# A two-helix minibinder against a GAF domain-containing protein

The starting design was a 68-residue minibinder that laid two helices across a mostly helical patch of its target, a GAF domain-containing protein from the FCB group of bacteria.

Target sequence, possibly a single domain of the protein: MEKAVDVWLEQAEARIAEGGRITETDLRTLADMLRGRQQHLLYVWADSDHVESGVISWNYFGPFSSEYRFDPKNECPYKNVKTAMADGWRIVSFPAVEYPLHNAHTQLGHQFILERFFSPGEGLPITPHGARKPEVAG

Starting binder: SVEERIGEFIRKNQRRFLRKAARIALDNKAKGLTDDEILEIMLKEWPAFNKRLAKAVKAKRAELKAAS

Folding the sequences together gives this model.
């Protein structure tokens, strides 16, 4: 919450420094940014059930977009689950303890689900087009 | 010049209002007000701020001219 307000202040003060003015829209934007931390999910399928295992595939779901999918051109922003954890993601589902018949033969690998909460104005590490953009810029 | 000092004065007051709005938002969110209620508070403060700023700019301009 405080980070989103800091981002909002930085953006608004930059506009003032450039000769802009505060408008009613700025207040509405602040209220939108305060509507709360929203859960974002990162699905990672890894080579094994270890957090240092390589990423086979991934997907991302946010409250404003369900279109972040594994696209051959969209590389996972993280080398492995451990790296995502270092960037503030929290594991909320570990690979299932499975019989060999169930999971050892899946093409997707070992599934981790991670969560991270973002305010609507925060910069996201993942974008719909595979390029990382600060949320404050767009 | 007087106009440069007035511009700086306006920017200072606008930044002050931004920080006030942020504080109002954080404090009232912590107290459990909804985001719509917080927005309503800020939108009520906005016209009052503009009226106070307009008066303050007139006074500041007179002060700067009297000091020149």
């Amino acid at each position: 919450m405080e980070k989103a307000v800091d981002v909002w202040l930085e953006q608004a003060e930059a506009r003032i420094a450039e000769g802009g003015r505060i408008t009613e829209t700025d207040l509405r934007t602040l209220a939108d940014m305060l509507r709360g931390r929203q859960q974002h999910l990162l699905y990672v399928w890894a080579d094994s059930d270890h957090v240092e295992s390589g990423v086979i595939s991934w997907n991302y779901f946010g409250p404003f977009s369900s279109e972040y999918r594994f696209d051959p051109k969209n590389e996972c922003p993280y080398k492995n689950v451990k790296t995502a954890m270092a960037d503030g993601w929290r594991i909320v589902s570990f690979p299932a303890v499975e019989y060999p018949l169930h999971n050892a033969h899946t093409q997707l690998g070992h599934q981790f689900i991670l969560e991270r909460f973002f305010s609507p104005g925060e910069g996201l590490p993942i974008t719909p087009h595979g390029a990382r953009k600060p949320e404050v810029a767009g | 010049s007087v106009e440069e000092r007035i511009g700086e004065f306006i920017r200072k007051n606008q930044r002050r209002f931004l920080r006030k709005a942020a504080r109002i938002a954080l404090d009232n969110k912590a107290k459990g007000l909804t985001d719509d209620e917080i927005l309503e508070i800020m939108l009520k403060e906005w016209p009052a701020f503009n009226k106070r700023l307009a008066k303050a700019v007139k006074a500041k301009r007179a002060e700067l001219k009297a000091a020149s």

The binder's first helix ran along target residues M1 to I16 and met the loop carrying target I22. Its second helix covered the target helix from E24 to R35, with binder L39, M42, L43 and W46 gathered around target L27. Salt bridges from binder R19 to target E13 and from binder D36 to target R35 accompanied this largely hydrophobic contact.

All structures and binding effects here were computed rather than measured, and they could be mistaken.

## The binding face of the two helices

Binder K29, in the first helix, rested against target M1. Modeling suggested that, upon K29I, the binder lost much of its affinity, and the change was dropped. The variant could not be placed reliably on the target. Isoleucine branches at the beta carbon, right beside the backbone, which may have been awkward in this part of the helix.

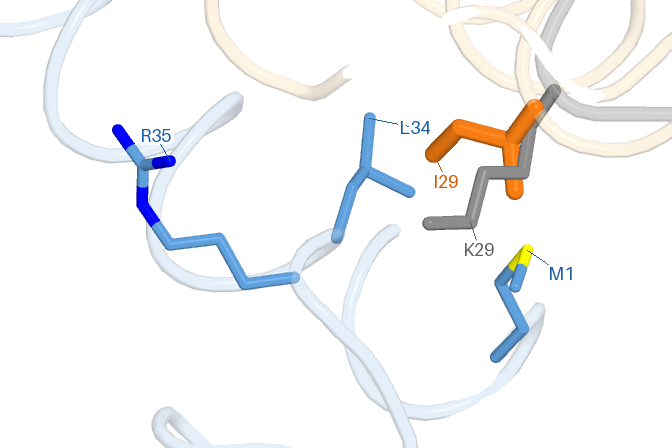
K29I laid onto the earlier design's pose, with the old side chain in gray, the new one in orange, and target M1, L34 and R35 in blue. Throughout, dashed lines are the polar contacts of just the one model drawn; the discussion ignores those that don't recur across predictions.

The binder was next changed by Q14W, at a glutamine that touched I22 in the target's loop. What followed was a severe predicted impairment of binding, with no dependable pose. An indole was probably too bulky to lie beside the loop.

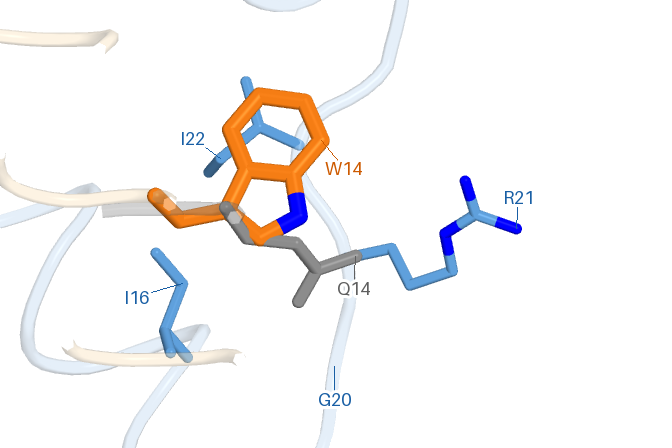
Q14W beside target I16, G20, R21 and I22.

L39Q replaced a second-helix leucine that sat against target L27, R28 and A31. Computed affinity stood below that of the running best, and the binder's position became uncertain. Burying a polar amide in this largely nonpolar contact would likely cost hydration with little in return.

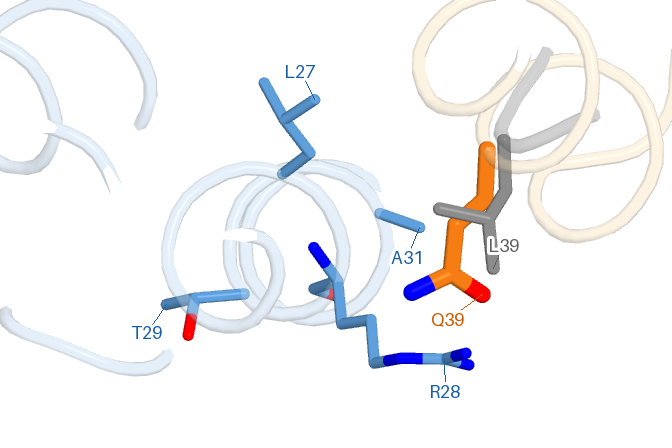
L39Q with target L27, R28, T29 and A31.

Binder M42 lay on target L27 and L30. Introduced into the binder, M42Y gave a predicted affinity that was badly compromised. No trustworthy arrangement emerged, but a rigid ring with a hydroxyl at its tip plausibly could not fit where the flexible methionine had.

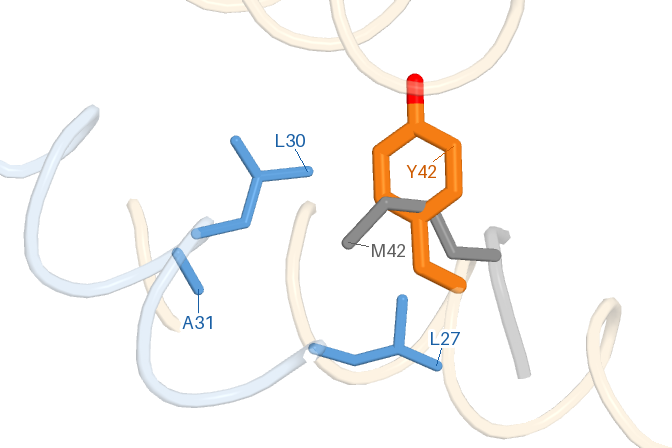
M42Y with target L27, L30 and A31.

Binder F17 spanned target I22 and L27. With F17M, the modeled complex seemed more loosely bound, and its geometry was unresolved. Methionine is also hydrophobic, so the loss may have reflected the ring's broad, rigid surface.

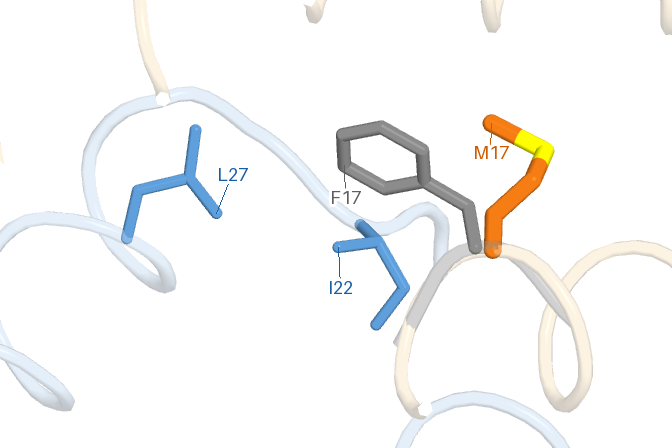
F17M near target I22 and L27.

Binder L18 was surrounded by target W8, A12, E13, I16 and I22. For the L18Y variant, predicted affinity declined steeply. The binder found no convincing placement, presumably because so enclosed a site had no room for tyrosine. The starting design remained the running best.

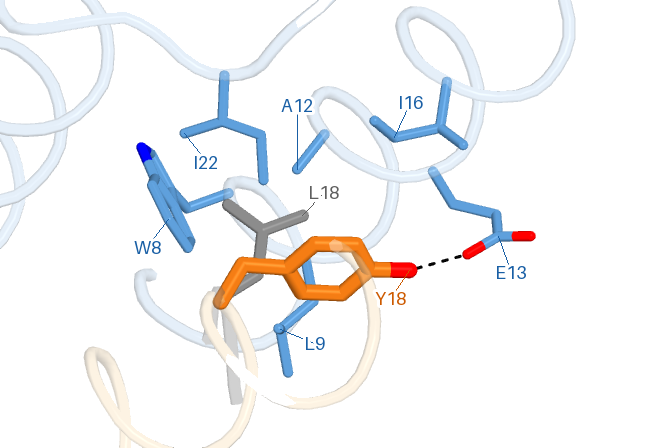
L18Y among target W8, L9, A12, E13, I16 and I22.

## The first helix and the turn into the second

K29L returned to the lysine that leaned on target M1. Modeling suggested that the binder gained affinity, and this variant became the running best. L29 kept the contact with M1. Elsewhere, binder Q14 gained a hydrogen bond to the backbone of target I22, binder A21 met target W8 and binder T34 met target F64, while binder A25 and L43 left target L30 and L27, respectively. Since isoleucine had fared so differently, hydrophobicity alone could not explain the gain. Leucine branches farther from the backbone and probably suited the helix better.

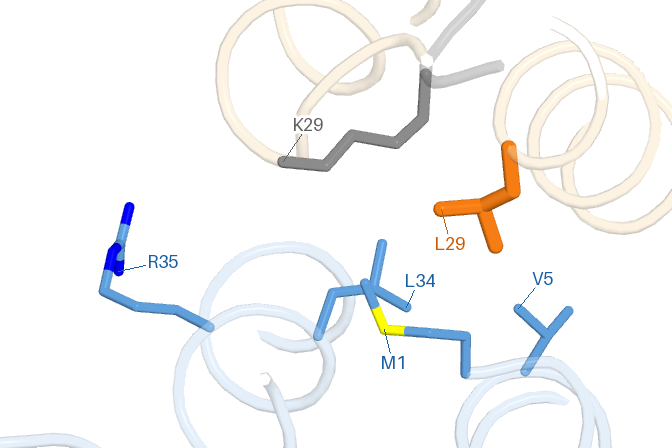
K29L with target M1, V5, L34 and R35.

In this new background, binder L26 touched target E2 and V5, and it was changed by L26V. The predicted result was a large impairment, leaving no pose worth interpreting. Valine is shorter and less comfortable in a helix, so it may have lost both reach and local stability.

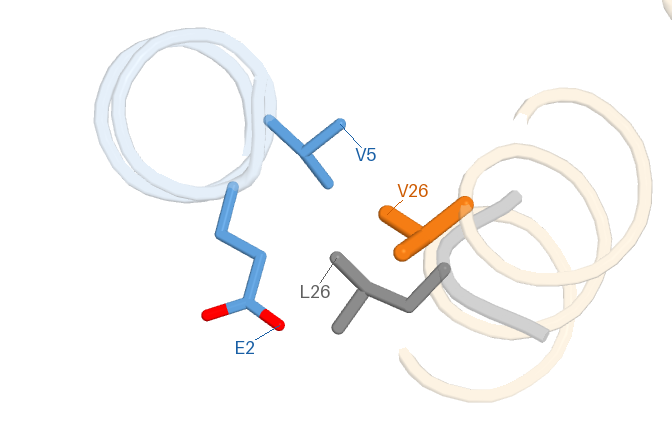
L26V beside target E2 and V5.

Binder R15 lay against target E13. Predicted affinity after R15N stood far below that of the running best, and the docking became unreliable. That modest contact did not explain so large a loss, though asparagine's short amide, which can compete for backbone hydrogen bonds, may have disturbed the helix.

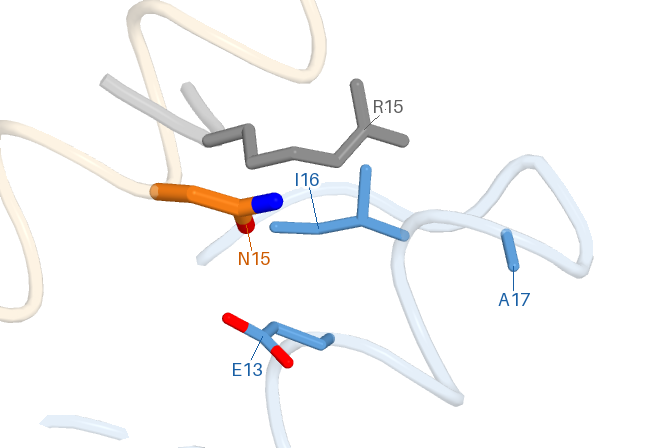
R15N near target E13, I16 and A17.

Binder D35, early in the second helix, touched target A31 and formed a salt bridge with target R35. Introducing D35A gave an improved computed affinity, and the change was carried forward with K29L. A35 gave up the salt bridge and settled against target L34. A small, helix-favoring methyl group likely suited that leucine better than a carboxylate did, and binder D36 was still available to pair with target R35.

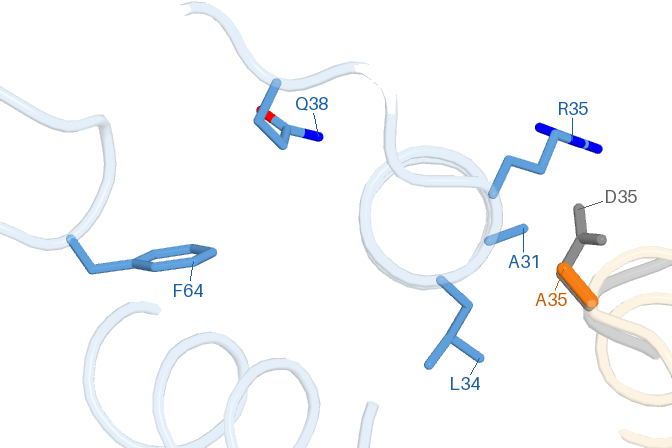
D35A with target A31, L34, R35, Q38 and F64.

## Around target L34 and the I22 loop

Binder I38 only grazed target L34. With I38M, the modeled complex seemed more loosely bound. Methionine made fuller contact with L34, but binder A21 came away from target W8, so the local gain may have been paid for in the seating of the first helix.

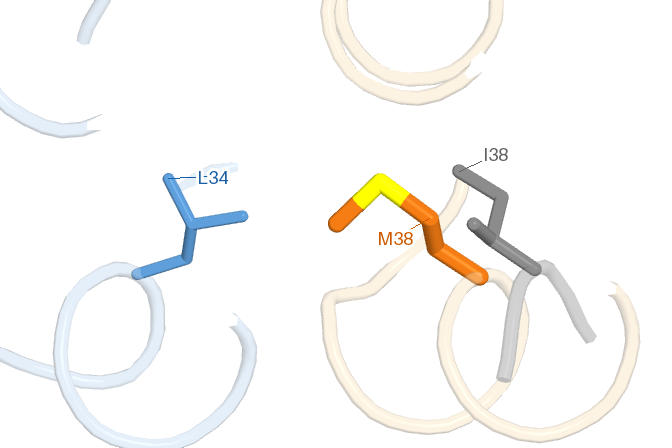
I38M beside target L34.

Binder W46 covered target I22, T23, E24 and L27. For the W46V variant, predicted affinity fell sharply. Valine reached only L27. The first helix's contacts also shifted: binder Q14 replaced binder L18 on target I16, binder A21 left target W8, and binder R11 moved away from the like charge of target R21. Most likely a short, beta-branched side chain left too much of this patch uncovered.

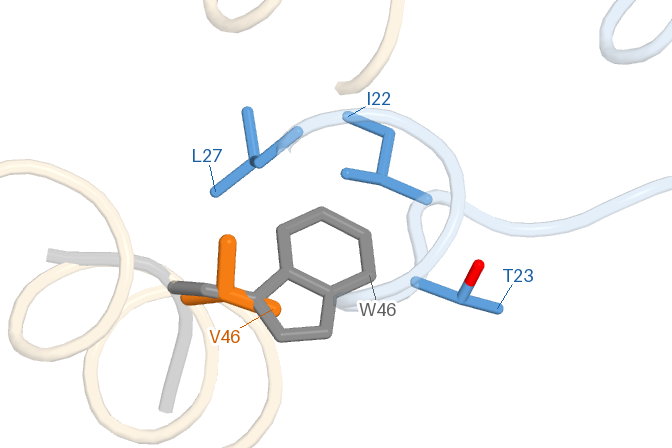
W46V with target I22, T23 and L27, the old binder laid onto the new pose.

L18A trimmed the leucine enclosed by target W8, A12, E13, I16 and I22. Modeling suggested a gain in affinity, and the change joined K29L and D35A in the running best. Alanine touched only I22, but its neighbors rearranged. Binder R11 reached target A17 and drew away from target R21, binder Q14 shifted its packing from target I22 to I16, and binder R15 left target E13. Binder W46 also gained a hydrogen bond to the backbone of target I22. Taken with the tyrosine result, this suggested a crowded position, where removing bulk let the surrounding residues seat better.

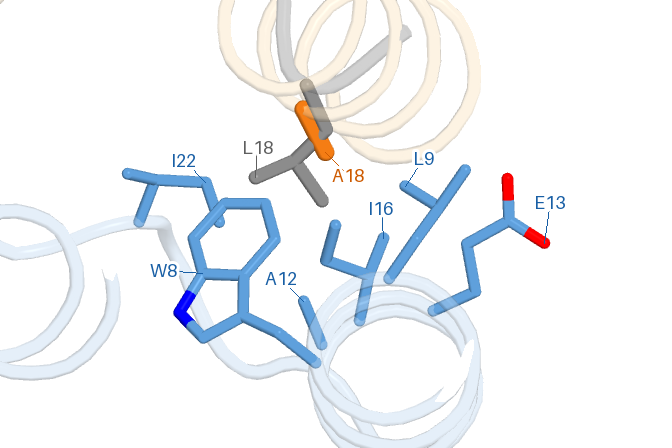
L18A among target W8, L9, A12, E13, I16 and I22.

Binder I38 now sat properly against target L34, and I38M was tried in this setting. What followed was again a predicted impairment. Methionine kept the L34 contact and binder F17 gained one with target L27, so the contacts offered no explanation.

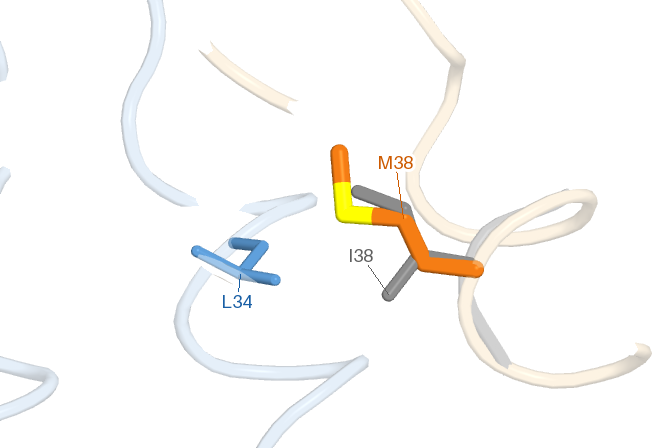
I38M in the L18A background, beside target L34.

## Along target E2 to I16 and across L27

Binder R19 lay on target L9 and formed a salt bridge with target E13. Computed affinity after R19K stood about level with that of the running best, which was left unchanged. Lysine kept the L9 contact without the salt bridge, suggesting that the ion pair contributed little overall.

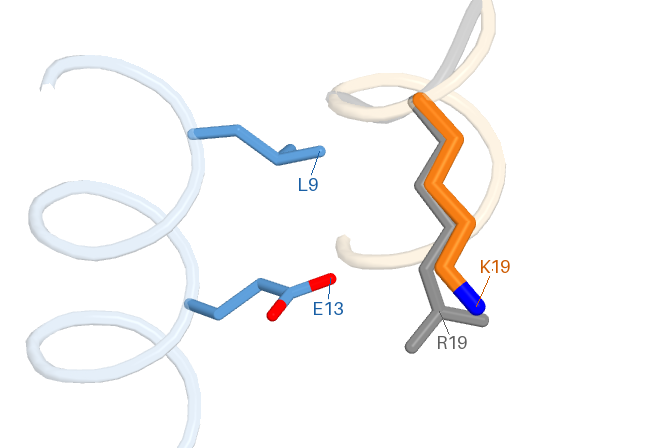
R19K with target L9 and E13, the old binder laid onto the new pose.

Binder R15 by now rested on target I16. Introduced there, R15G gave a predicted affinity that was essentially conserved, and it was not adopted. Glycine hardly reached I16, so the arginine appeared dispensable. Glycine is also a poor helix former, which made helix disruption an incomplete account of R15N, although that variant preceded L18A and was not directly comparable.

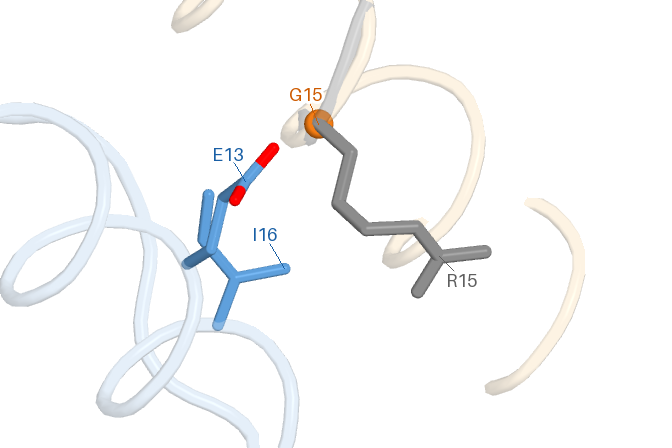
R15G near target E13 and I16.

W46L replaced the tryptophan that now lay over target T23, E24 and L27 and hydrogen-bonded to the backbone of target I22. The modeled complex seemed about as tightly bound, and W46 stayed. Leucine lost the hydrogen bond but kept the packing. Set beside valine, admittedly in an earlier background, this suggested that covering the patch mattered more than the indole itself.

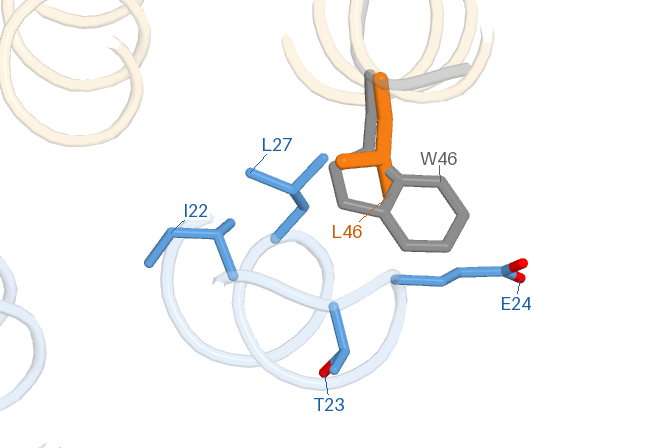
W46L with target I22, T23, E24 and L27, the old binder laid onto the new pose.

Binder M42 still touched target L27 and L30. For the M42L variant, predicted affinity held roughly steady, and methionine was retained. Leucine contacted only L27, while binder A35 picked up target A31. An aliphatic side chain of similar size apparently fitted where tyrosine had not.

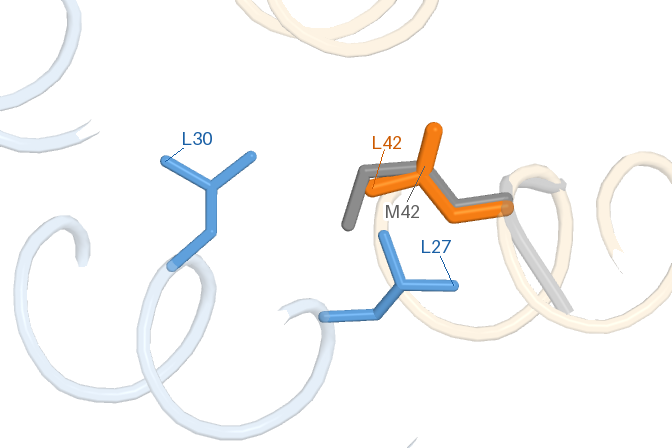
M42L with target L27 and L30, the old binder laid onto the new pose.

Binder A22 made only glancing contact with target V5, W8 and L9. Modeling suggested that, upon A22R, the binder retained about the same affinity, so the running best stood. Arginine lay along V5 and formed salt bridges with target E2 and D6. The cost of desolvating and ordering a long charged side chain may have offset those pairings.

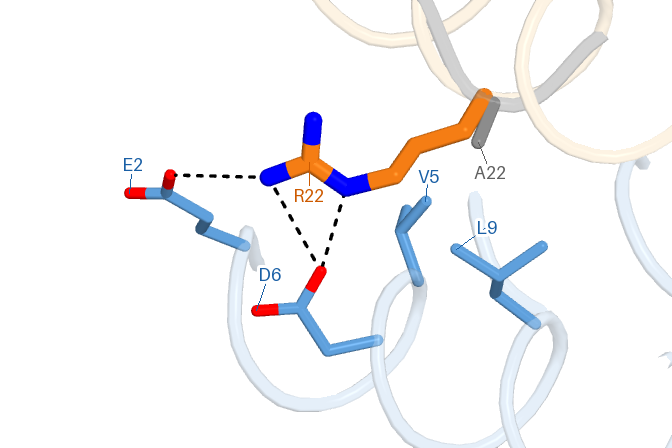
A22R with target E2, V5, D6 and L9.

## The interface as a whole

The best design carried L18A, K29L and D35A. It was predicted to bind far better than the start, and its interface was modeled with confidence.

Final binder: SVEERIGEFIRKNQRRFARKAARIALDNLAKGLTADEILEIMLKEWPAFNKRLAKAVKAKRAELKAAS

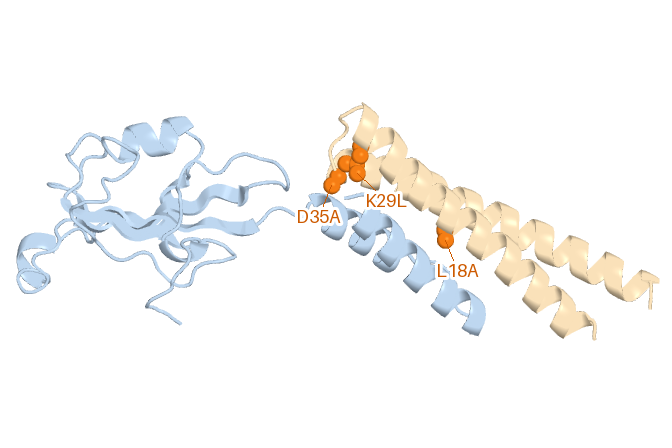
The whole final complex, with the target in pale blue, the binder in pale orange, and the side chains changed by L18A, K29L and D35A as orange spheres.

The predictions favored a binder with well-fitted hydrophobic side chains over target I22, L27 and L34. On the binder, that meant phenylalanine at 17, isoleucine at 38, leucine at 39, methionine or leucine at 42, and tryptophan or leucine at 46. Leucines at 26 and 29 suited the target's N-terminal end, and glutamine at 14 supplied a hydrogen bond to the target's loop. Alanine was preferred at the crowded position 18 and at 35, beside target L34.

The predictions disfavored large aromatics at binder positions 14, 18 and 42, beta-branched residues at 26, 29 and 46, asparagine at 15, glutamine at 39, and methionine at 17 or 38. Adding salt bridges at 22 or losing one at 19 made little difference to computed affinity, so this target appeared to reward nonpolar side chains of suitable size and shape more than additional charge pairs.